Mutations in an antibody Fv designed against 1,4-dihydroxy-2-naphthoyl-CoA hydrolase

The target was 1,4-dihydroxy-2-naphthoyl-CoA hydrolase from Escherichia coli, with the sequence: MIWKRKITLEALNAMGEGNMVGFLDIRFEHIGDDTLEATMPVDSRTKQPFGLLHGGASVVLAESIGSVAGYLCTEGEQKVVGLEINANHVRSAREGRVRGVCKPLHLGSRHQVWQIEIFDEKGRLCCSSRLTTAIL

The starting heavy chain (HC) and light chain (LC), each numbered sequentially, were: VH: QVQLVQSGAEVKKPGASVKVSCKAFGYTFTNYYIHWVRQAPGQGLEWVGWINFNAGSTRYAQKFQGRVTMTRDTSISTAYMELSRLRSDDTAVYYCARSDPLQGFAFQSWGQGTMVTVSS VL: DIQMTQSPSSVSASVGDRVTIACQASQYVRFLVNWYQQRPGKAPQLLIYAADELASGVPSRFSGSGSGTDFTLTINSLQPEDFATYYCQQNDLKTFTFGGGTKLEIK

All structures and binding effects described here were predicted by computation, and none was measured.

Trial 1 changed F to Q at HC position 29, A to H at HC 55 and L to V at HC 102. HC F29 had rested against target K79, HC A55 against target E17, and HC L102 against target M15 and Y71. Computed against the starting design, the combination was strongly negative for binding and was discarded. The variant could not be placed reliably on the target, so no contacts were available to explain the loss.

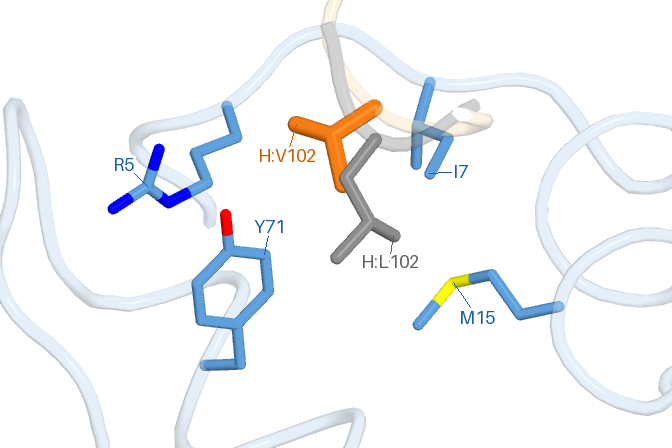
L to V at HC position 102, with the old side chain in gray, the new one in orange and target R5, I7, M15 and Y71 in blue. Dashes in these pictures mark polar contacts in a single prediction; the description keeps to bonds found in a majority of the models.

Trial 2 changed A to G at HC position 55, Q to K at HC 103, G to L at HC 104 and R to E at LC 30. HC A55 had lain against target E17, HC Q103 had grazed target R5, Y71 and G76, HC G104 had lacked a stable contact, and LC R30 had formed a salt bridge with target E10. In simulations of the complex, the variant bound far more favorably than the start and became the best design so far.

HC L104 now packed against target K6 and I7, HC P101 met target M15, and the HC S57 backbone hydrogen-bonded to target E17, which HC G55 only brushed. The added nonpolar packing may have outweighed both the lost salt bridge and the placement of HC K103 near the like-charged target R5, although no mutation was tested alone.

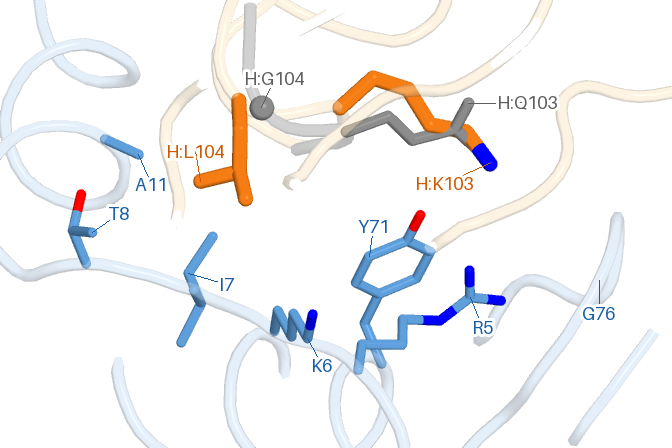
G to L at HC position 104 and Q to K at HC 103, with target R5, K6, I7 and Y71.

Trial 3 changed N to L at HC position 52, P to I at HC 101 and K to G at HC 103. HC N52 had hydrogen-bonded to target E17, HC P101 had covered target A11, A14 and M15, and HC K103 had sat near target R5. The set greatly worsened predicted binding and was dropped. HC L52 and I101 kept the packing, but leucine's side chain cannot hydrogen-bond, and HC N31 lost its bonds to the target backbone at A14, M15 and E17. Disruption of this polar network was a likely cause.

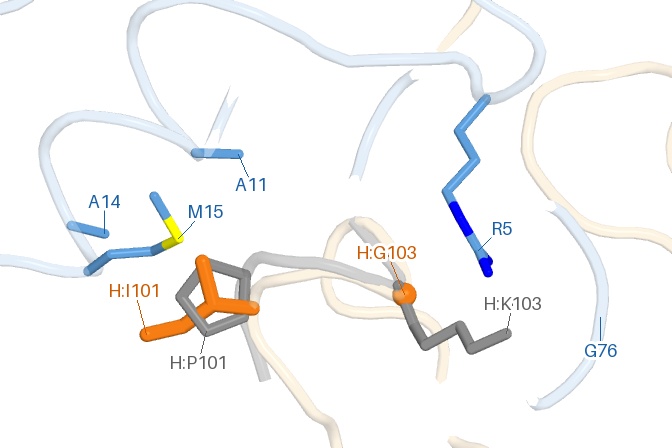
P to I at HC position 101 and K to G at HC 103, with target R5, A11, A14 and M15.

Trial 4 changed P to V at HC position 101, K to L at HC 103, L to D at HC 104 and L to Y at LC 93. On the target, HC P101 had touched A11, A14 and M15, HC K103 had neighbored R5, HC L104 had touched K6 and I7, and LC L93 had touched E10. Set against the best design so far, the variant was far inferior in modelled binding and was not kept. HC D104 made no lasting contact, and neither HC V101 nor HC F105 packed against target A14. The lost hydrophobic packing probably counted for more than the new hydrogen bond from LC Y93 to target T8.

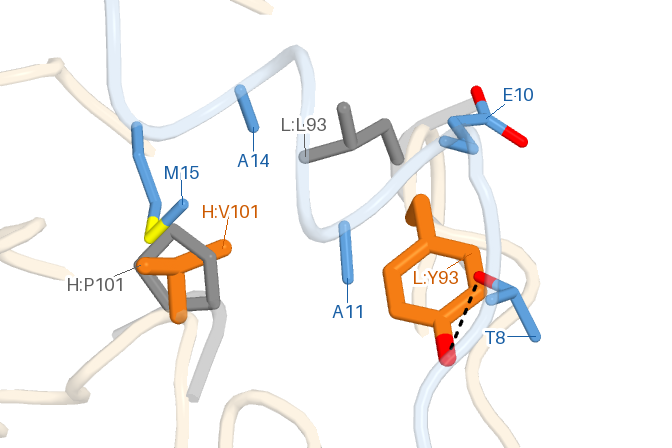
P to V at HC position 101 and L to Y at LC 93, with target T8, E10, A11, A14 and M15.

Trial 5 changed D to E at HC position 100, where the aspartate had made no persistent target contact. Taken on its own, the mutation appeared to favor predicted binding slightly, and it was carried forward. The longer glutamate did not engage the target either, and HC N31 lost its bond to the backbone of target A14, so the contacts did not explain the gain.

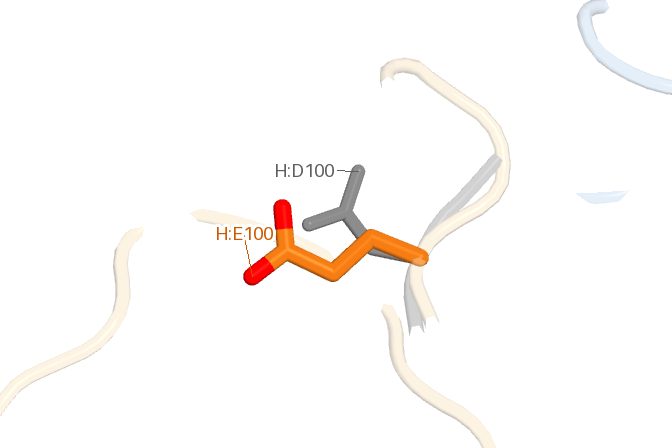
D to E at HC position 100, with no target residue near enough to be drawn.

Trial 6 changed F to Y at HC position 29, K to G at HC 103, D to N at LC 92 and K to Y at LC 94. HC F29 had leaned on target K79, HC K103 had been near target R5, LC D92 had grazed target E10, and LC K94 had lacked a stable partner. The mutations appeared to have essentially no effect on computed binding and were not retained. HC Y29 hydrogen-bonded to target K79 and the like-charge pairing disappeared, while LC L93 lost its packing against target E10. Small gains and losses may have cancelled.

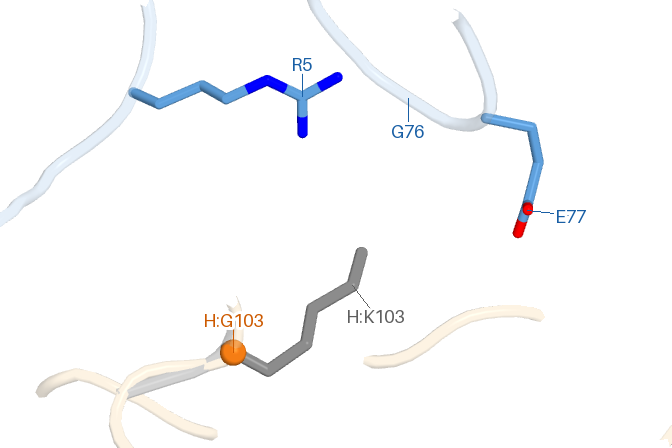
K to G at HC position 103, with target R5, G76 and E77.

Trial 7 changed F to D at HC position 29, F to E at LC 31, E to K at LC 53 and L to H at LC 93. HC F29 had contacted target K79 and LC L93 target E10, while LC F31 had packed against target K6, which LC E53 only skimmed. Computed against the best design so far, the set was negative for binding and was discarded. HC D29 and LC E31 formed salt bridges with target K79 and K6, respectively, but K6 lost its salt bridge to LC D52 and its hydrogen bond to the LC A50 backbone. The new charge pairs seemed a poor substitute for the original arrangement around that lysine.

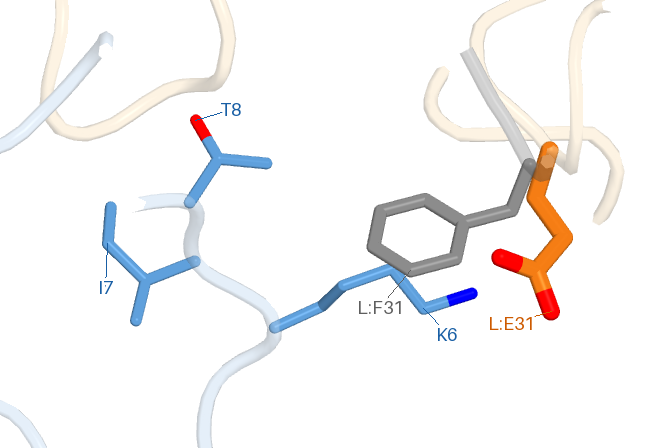
F to E at LC position 31, with target K6, I7 and T8.

Trial 8 changed F to Y at HC position 29, K to L at HC 103 and D to L at LC 92. The old residues had, respectively, rested on target K79, approached target R5 and brushed target E10. In simulations, the variant bound about as favorably as the best design so far, which stayed in place. HC Y29 hydrogen-bonded to the backbone of target V80 and LC E53 paired with target K6, but LC L93 again lost its packing. The charge beside target R5 had once more been removed without net benefit, suggesting that it cost little.

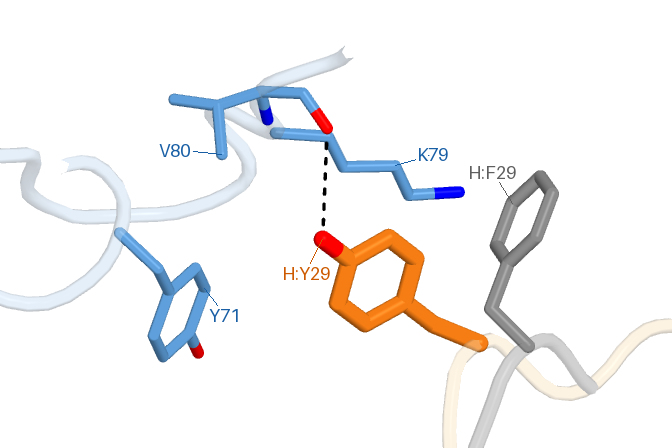
F to Y at HC position 29, with target Y71, K79 and V80.

Trial 9 changed F to Y at HC position 29, N to S at LC 91 and D to Q at LC 92. HC F29 had lain against target K79, LC N91 had made no regular contact, and LC D92 had just reached target E10. The combination slightly improved predicted binding, and all three mutations were carried forward. LC Q92 still only grazed target E10, and the other new residues had no stable contacts. HC N54 gained hydrogen bonds to the backbone of target E17 and G18, while HC N52 lost its bond to E17. These indirect shifts did not clearly account for the gain.

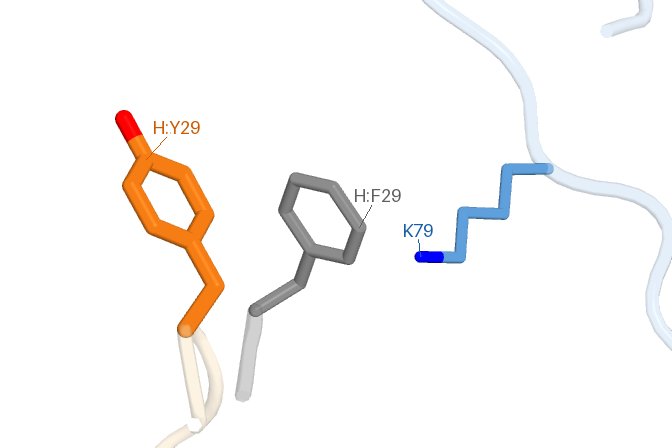
F to Y at HC position 29, with target K79.

Trial 10 changed Y to F at HC position 33, L to R at HC 102 and K to Y at LC 94. HC Y33 had packed against target A14 and HC L102 against target M15 and Y71, while LC K94 had skimmed target E10. Set against the best design so far, the variant was inferior in modelled binding and was dropped. Both HC replacements kept their packing partners, and LC Y94 added contacts with target E10 and A14. Placing a charged arginine on the largely nonpolar surface of target M15 and Y71 was one plausible cost, though it was not isolated.

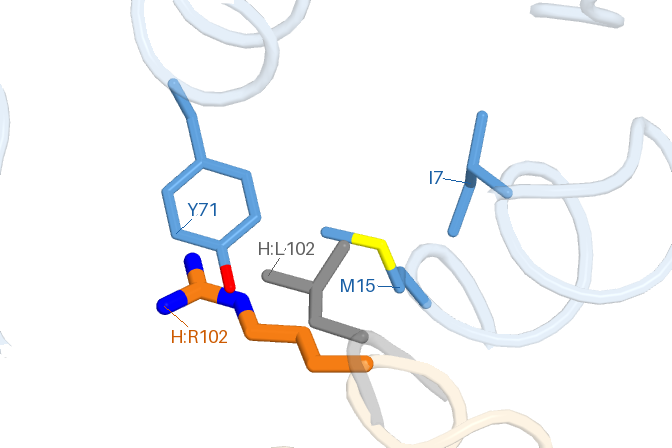
L to R at HC position 102, with target I7, M15 and Y71.

Trial 11 changed only L to V at HC position 102, where leucine had contacted target M15 and Y71. By itself, the mutation appeared neutral for predicted binding, and leucine was retained. Valine reached both partners, so a smaller aliphatic side chain seemed sufficient. This pointed to the mutations at HC 29 or 55 as the source of the loss in trial 1, although the background differed. HC N54 lost its bonds to the target backbone at no evident cost.

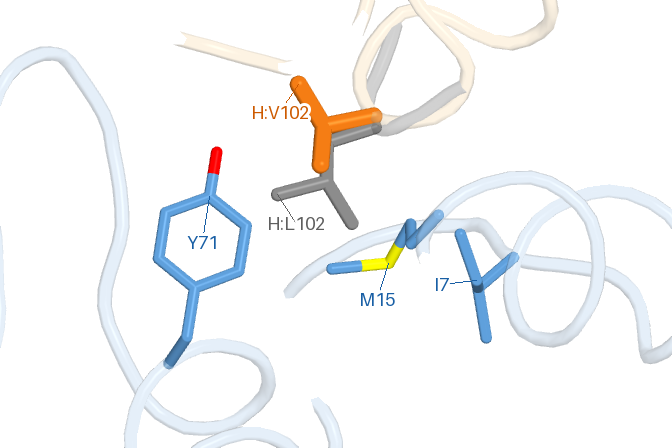
L to V at HC position 102, with target I7, M15 and Y71.

Trial 12 changed E to D at HC position 100, S to H at LC 91, Q to N at LC 92 and T to S at LC 95. Among the old residues, only LC Q92 had made even a marginal contact, with target E10. The set appeared to have no net effect on computed binding and was not adopted. The replacements remained just as peripheral, which probably explained the result, and the return to HC D100 suggested that any preference for glutamate there was small.

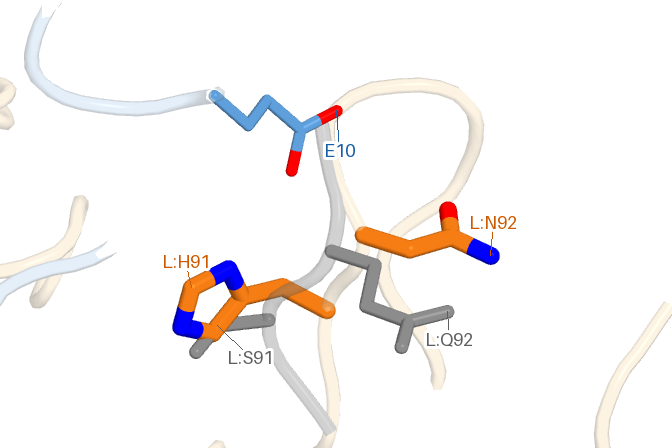
Q to N at LC position 92 and S to H at LC 91, with target E10.

Trial 13 changed T to S at LC position 95, a site without lasting target contact. Computed against the best design so far, the mutation was flat for binding and was left out. Serine also stayed clear of the target. As in trial 12, HC N52 regained its hydrogen bond to target E17 while HC N54 lost its own, suggesting two arrangements of similar value.

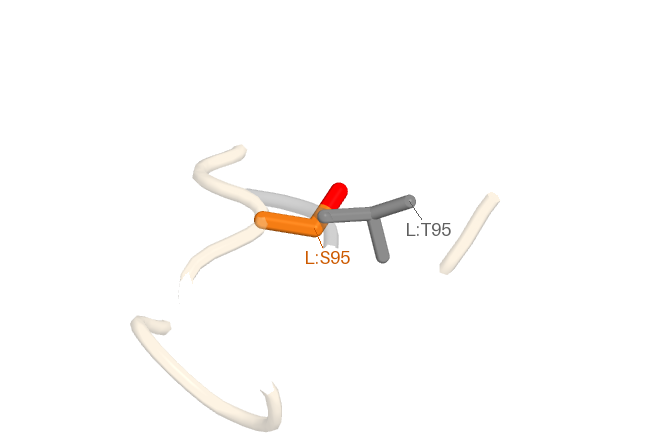
T to S at LC position 95, with no target residue within drawing distance.

Trial 14 changed N to R at HC position 52, F to W at LC 31 and D to Q at LC 52. HC N52 had rested on target E17, LC F31 had covered target K6 and T8, and LC D52 had formed a salt bridge with K6. In simulations, the variant bound far less favorably than the best design so far and was discarded. HC R52 made a salt bridge with target E17, but HC N31, N54 and S57 each lost a hydrogen bond to that residue. LC W31 extended to target I7, while LC Q52 touched target K6 without pairing with its charge. Disturbance of either polar site, or both, probably outweighed the additions.

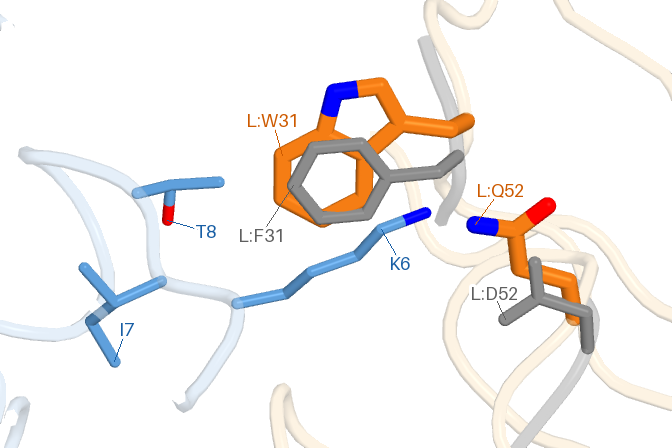
F to W at LC position 31 and D to Q at LC 52, with target K6, I7 and T8.

Trial 15 changed I to M at HC position 34, P to I at HC 101, L to F at HC 102 and K to Y at LC 94. HC I34 had lacked a stable target contact, HC P101 had touched target A11, A14 and M15, HC L102 had touched target M15 and Y71, and LC K94 had brushed target E10. The combination worsened predicted binding and was not kept. HC F102 additionally reached target I7, L12 and L72, but HC N31 lost its bond to target E17, and HC F105 and LC L93 lost packing against target A14 and E10, respectively. The added bulk, or the removal of proline's backbone constraint, may have displaced these neighbors.

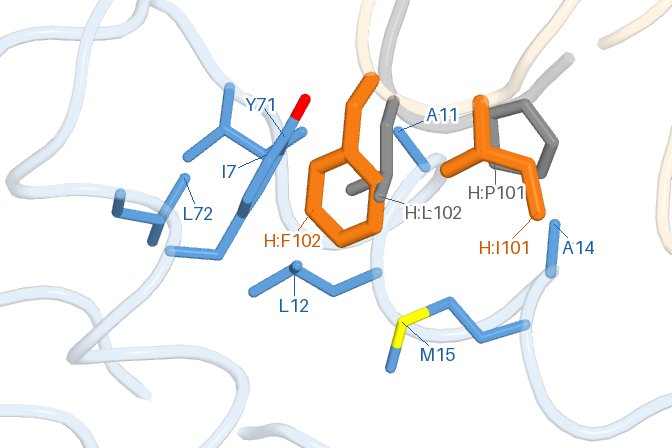
L to F at HC position 102 and P to I at HC 101, with target I7, A11, L12, A14, M15, Y71 and L72.

Trial 16 changed Q to H at HC position 108, S to H at LC 91 and Q to N at LC 92. The first two sites had made no consistent target contact, and LC Q92 had grazed target E10. Set against the best design so far, the variant was indistinguishable in modelled binding and was not adopted. The new residues engaged the target no more than the old ones, which was the likely reason.

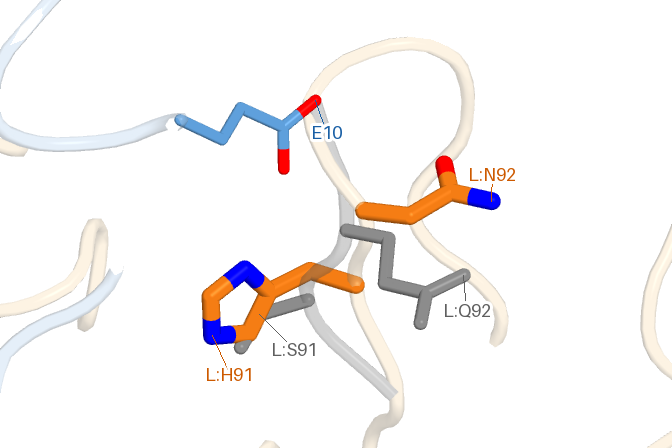
Q to N at LC position 92 and S to H at LC 91, shown with target E10.

The best design overall came from trial 9 and combined its mutations with those of trials 2 and 5, giving HC Y29, G55, E100, K103 and L104 and LC E30, S91 and Q92. It was predicted to bind far better than the start, with a confidently modelled interface, and its sequence was: VH: QVQLVQSGAEVKKPGASVKVSCKAFGYTYTNYYIHWVRQAPGQGLEWVGWINFNGGSTRYAQKFQGRVTMTRDTSISTAYMELSRLRSDDTAVYYCARSEPLKLFAFQSWGQGTMVTVSS VL: DIQMTQSPSSVSASVGDRVTIACQASQYVEFLVNWYQQRPGKAPQLLIYAADELASGVPSRFSGSGSGTDFTLTINSLQPEDFATYYCQQSQLKTFTFGGGTKLEIK

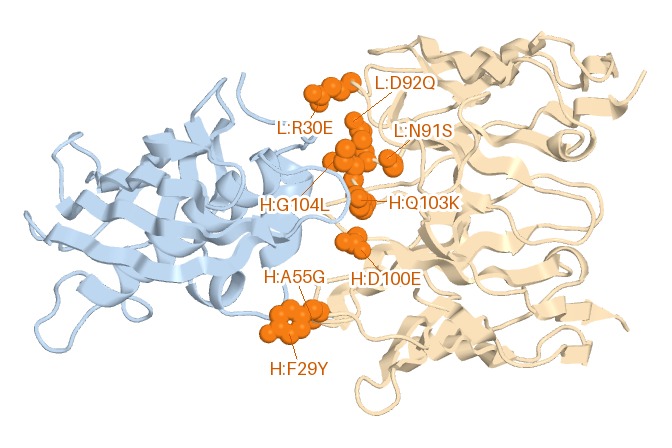
The whole final complex, with the target in pale blue, the binder in pale orange and the side chains that differ from the start as orange spheres.

The predictions favored a binder with a nonpolar center and two polar anchors. At the center, HC Y33, P101, L102 and F105 covered the helical target residues A11, A14, M15 and Y71, and HC L104, introduced in the set with the largest gain, extended the packing to target K6 and I7. The favored side chains were proline at HC 101, leucine or valine at HC 102 and leucine at HC 104, alongside the aromatic rings at HC 33 and 105. One anchor used small, neutral polar residues, HC N31, N52, N54 and S57, to hydrogen-bond to target E17 and the nearby backbone, with glycine at HC 55. The other held target K6 with the ring of LC F31, the backbone of LC A50 and the negative charge of LC D52. LC positions 91, 92 and 95 tolerated the substitutions tried.

The predictions disfavored variants that put a charge at HC 102 or 104, replaced HC P101, placed larger residues at HC 52 or 55, or broke the salt bridge between LC D52 and target K6, although each of these observations came from combined mutations. New salt bridges and broader packing did not improve predicted binding when they came at the expense of either anchor.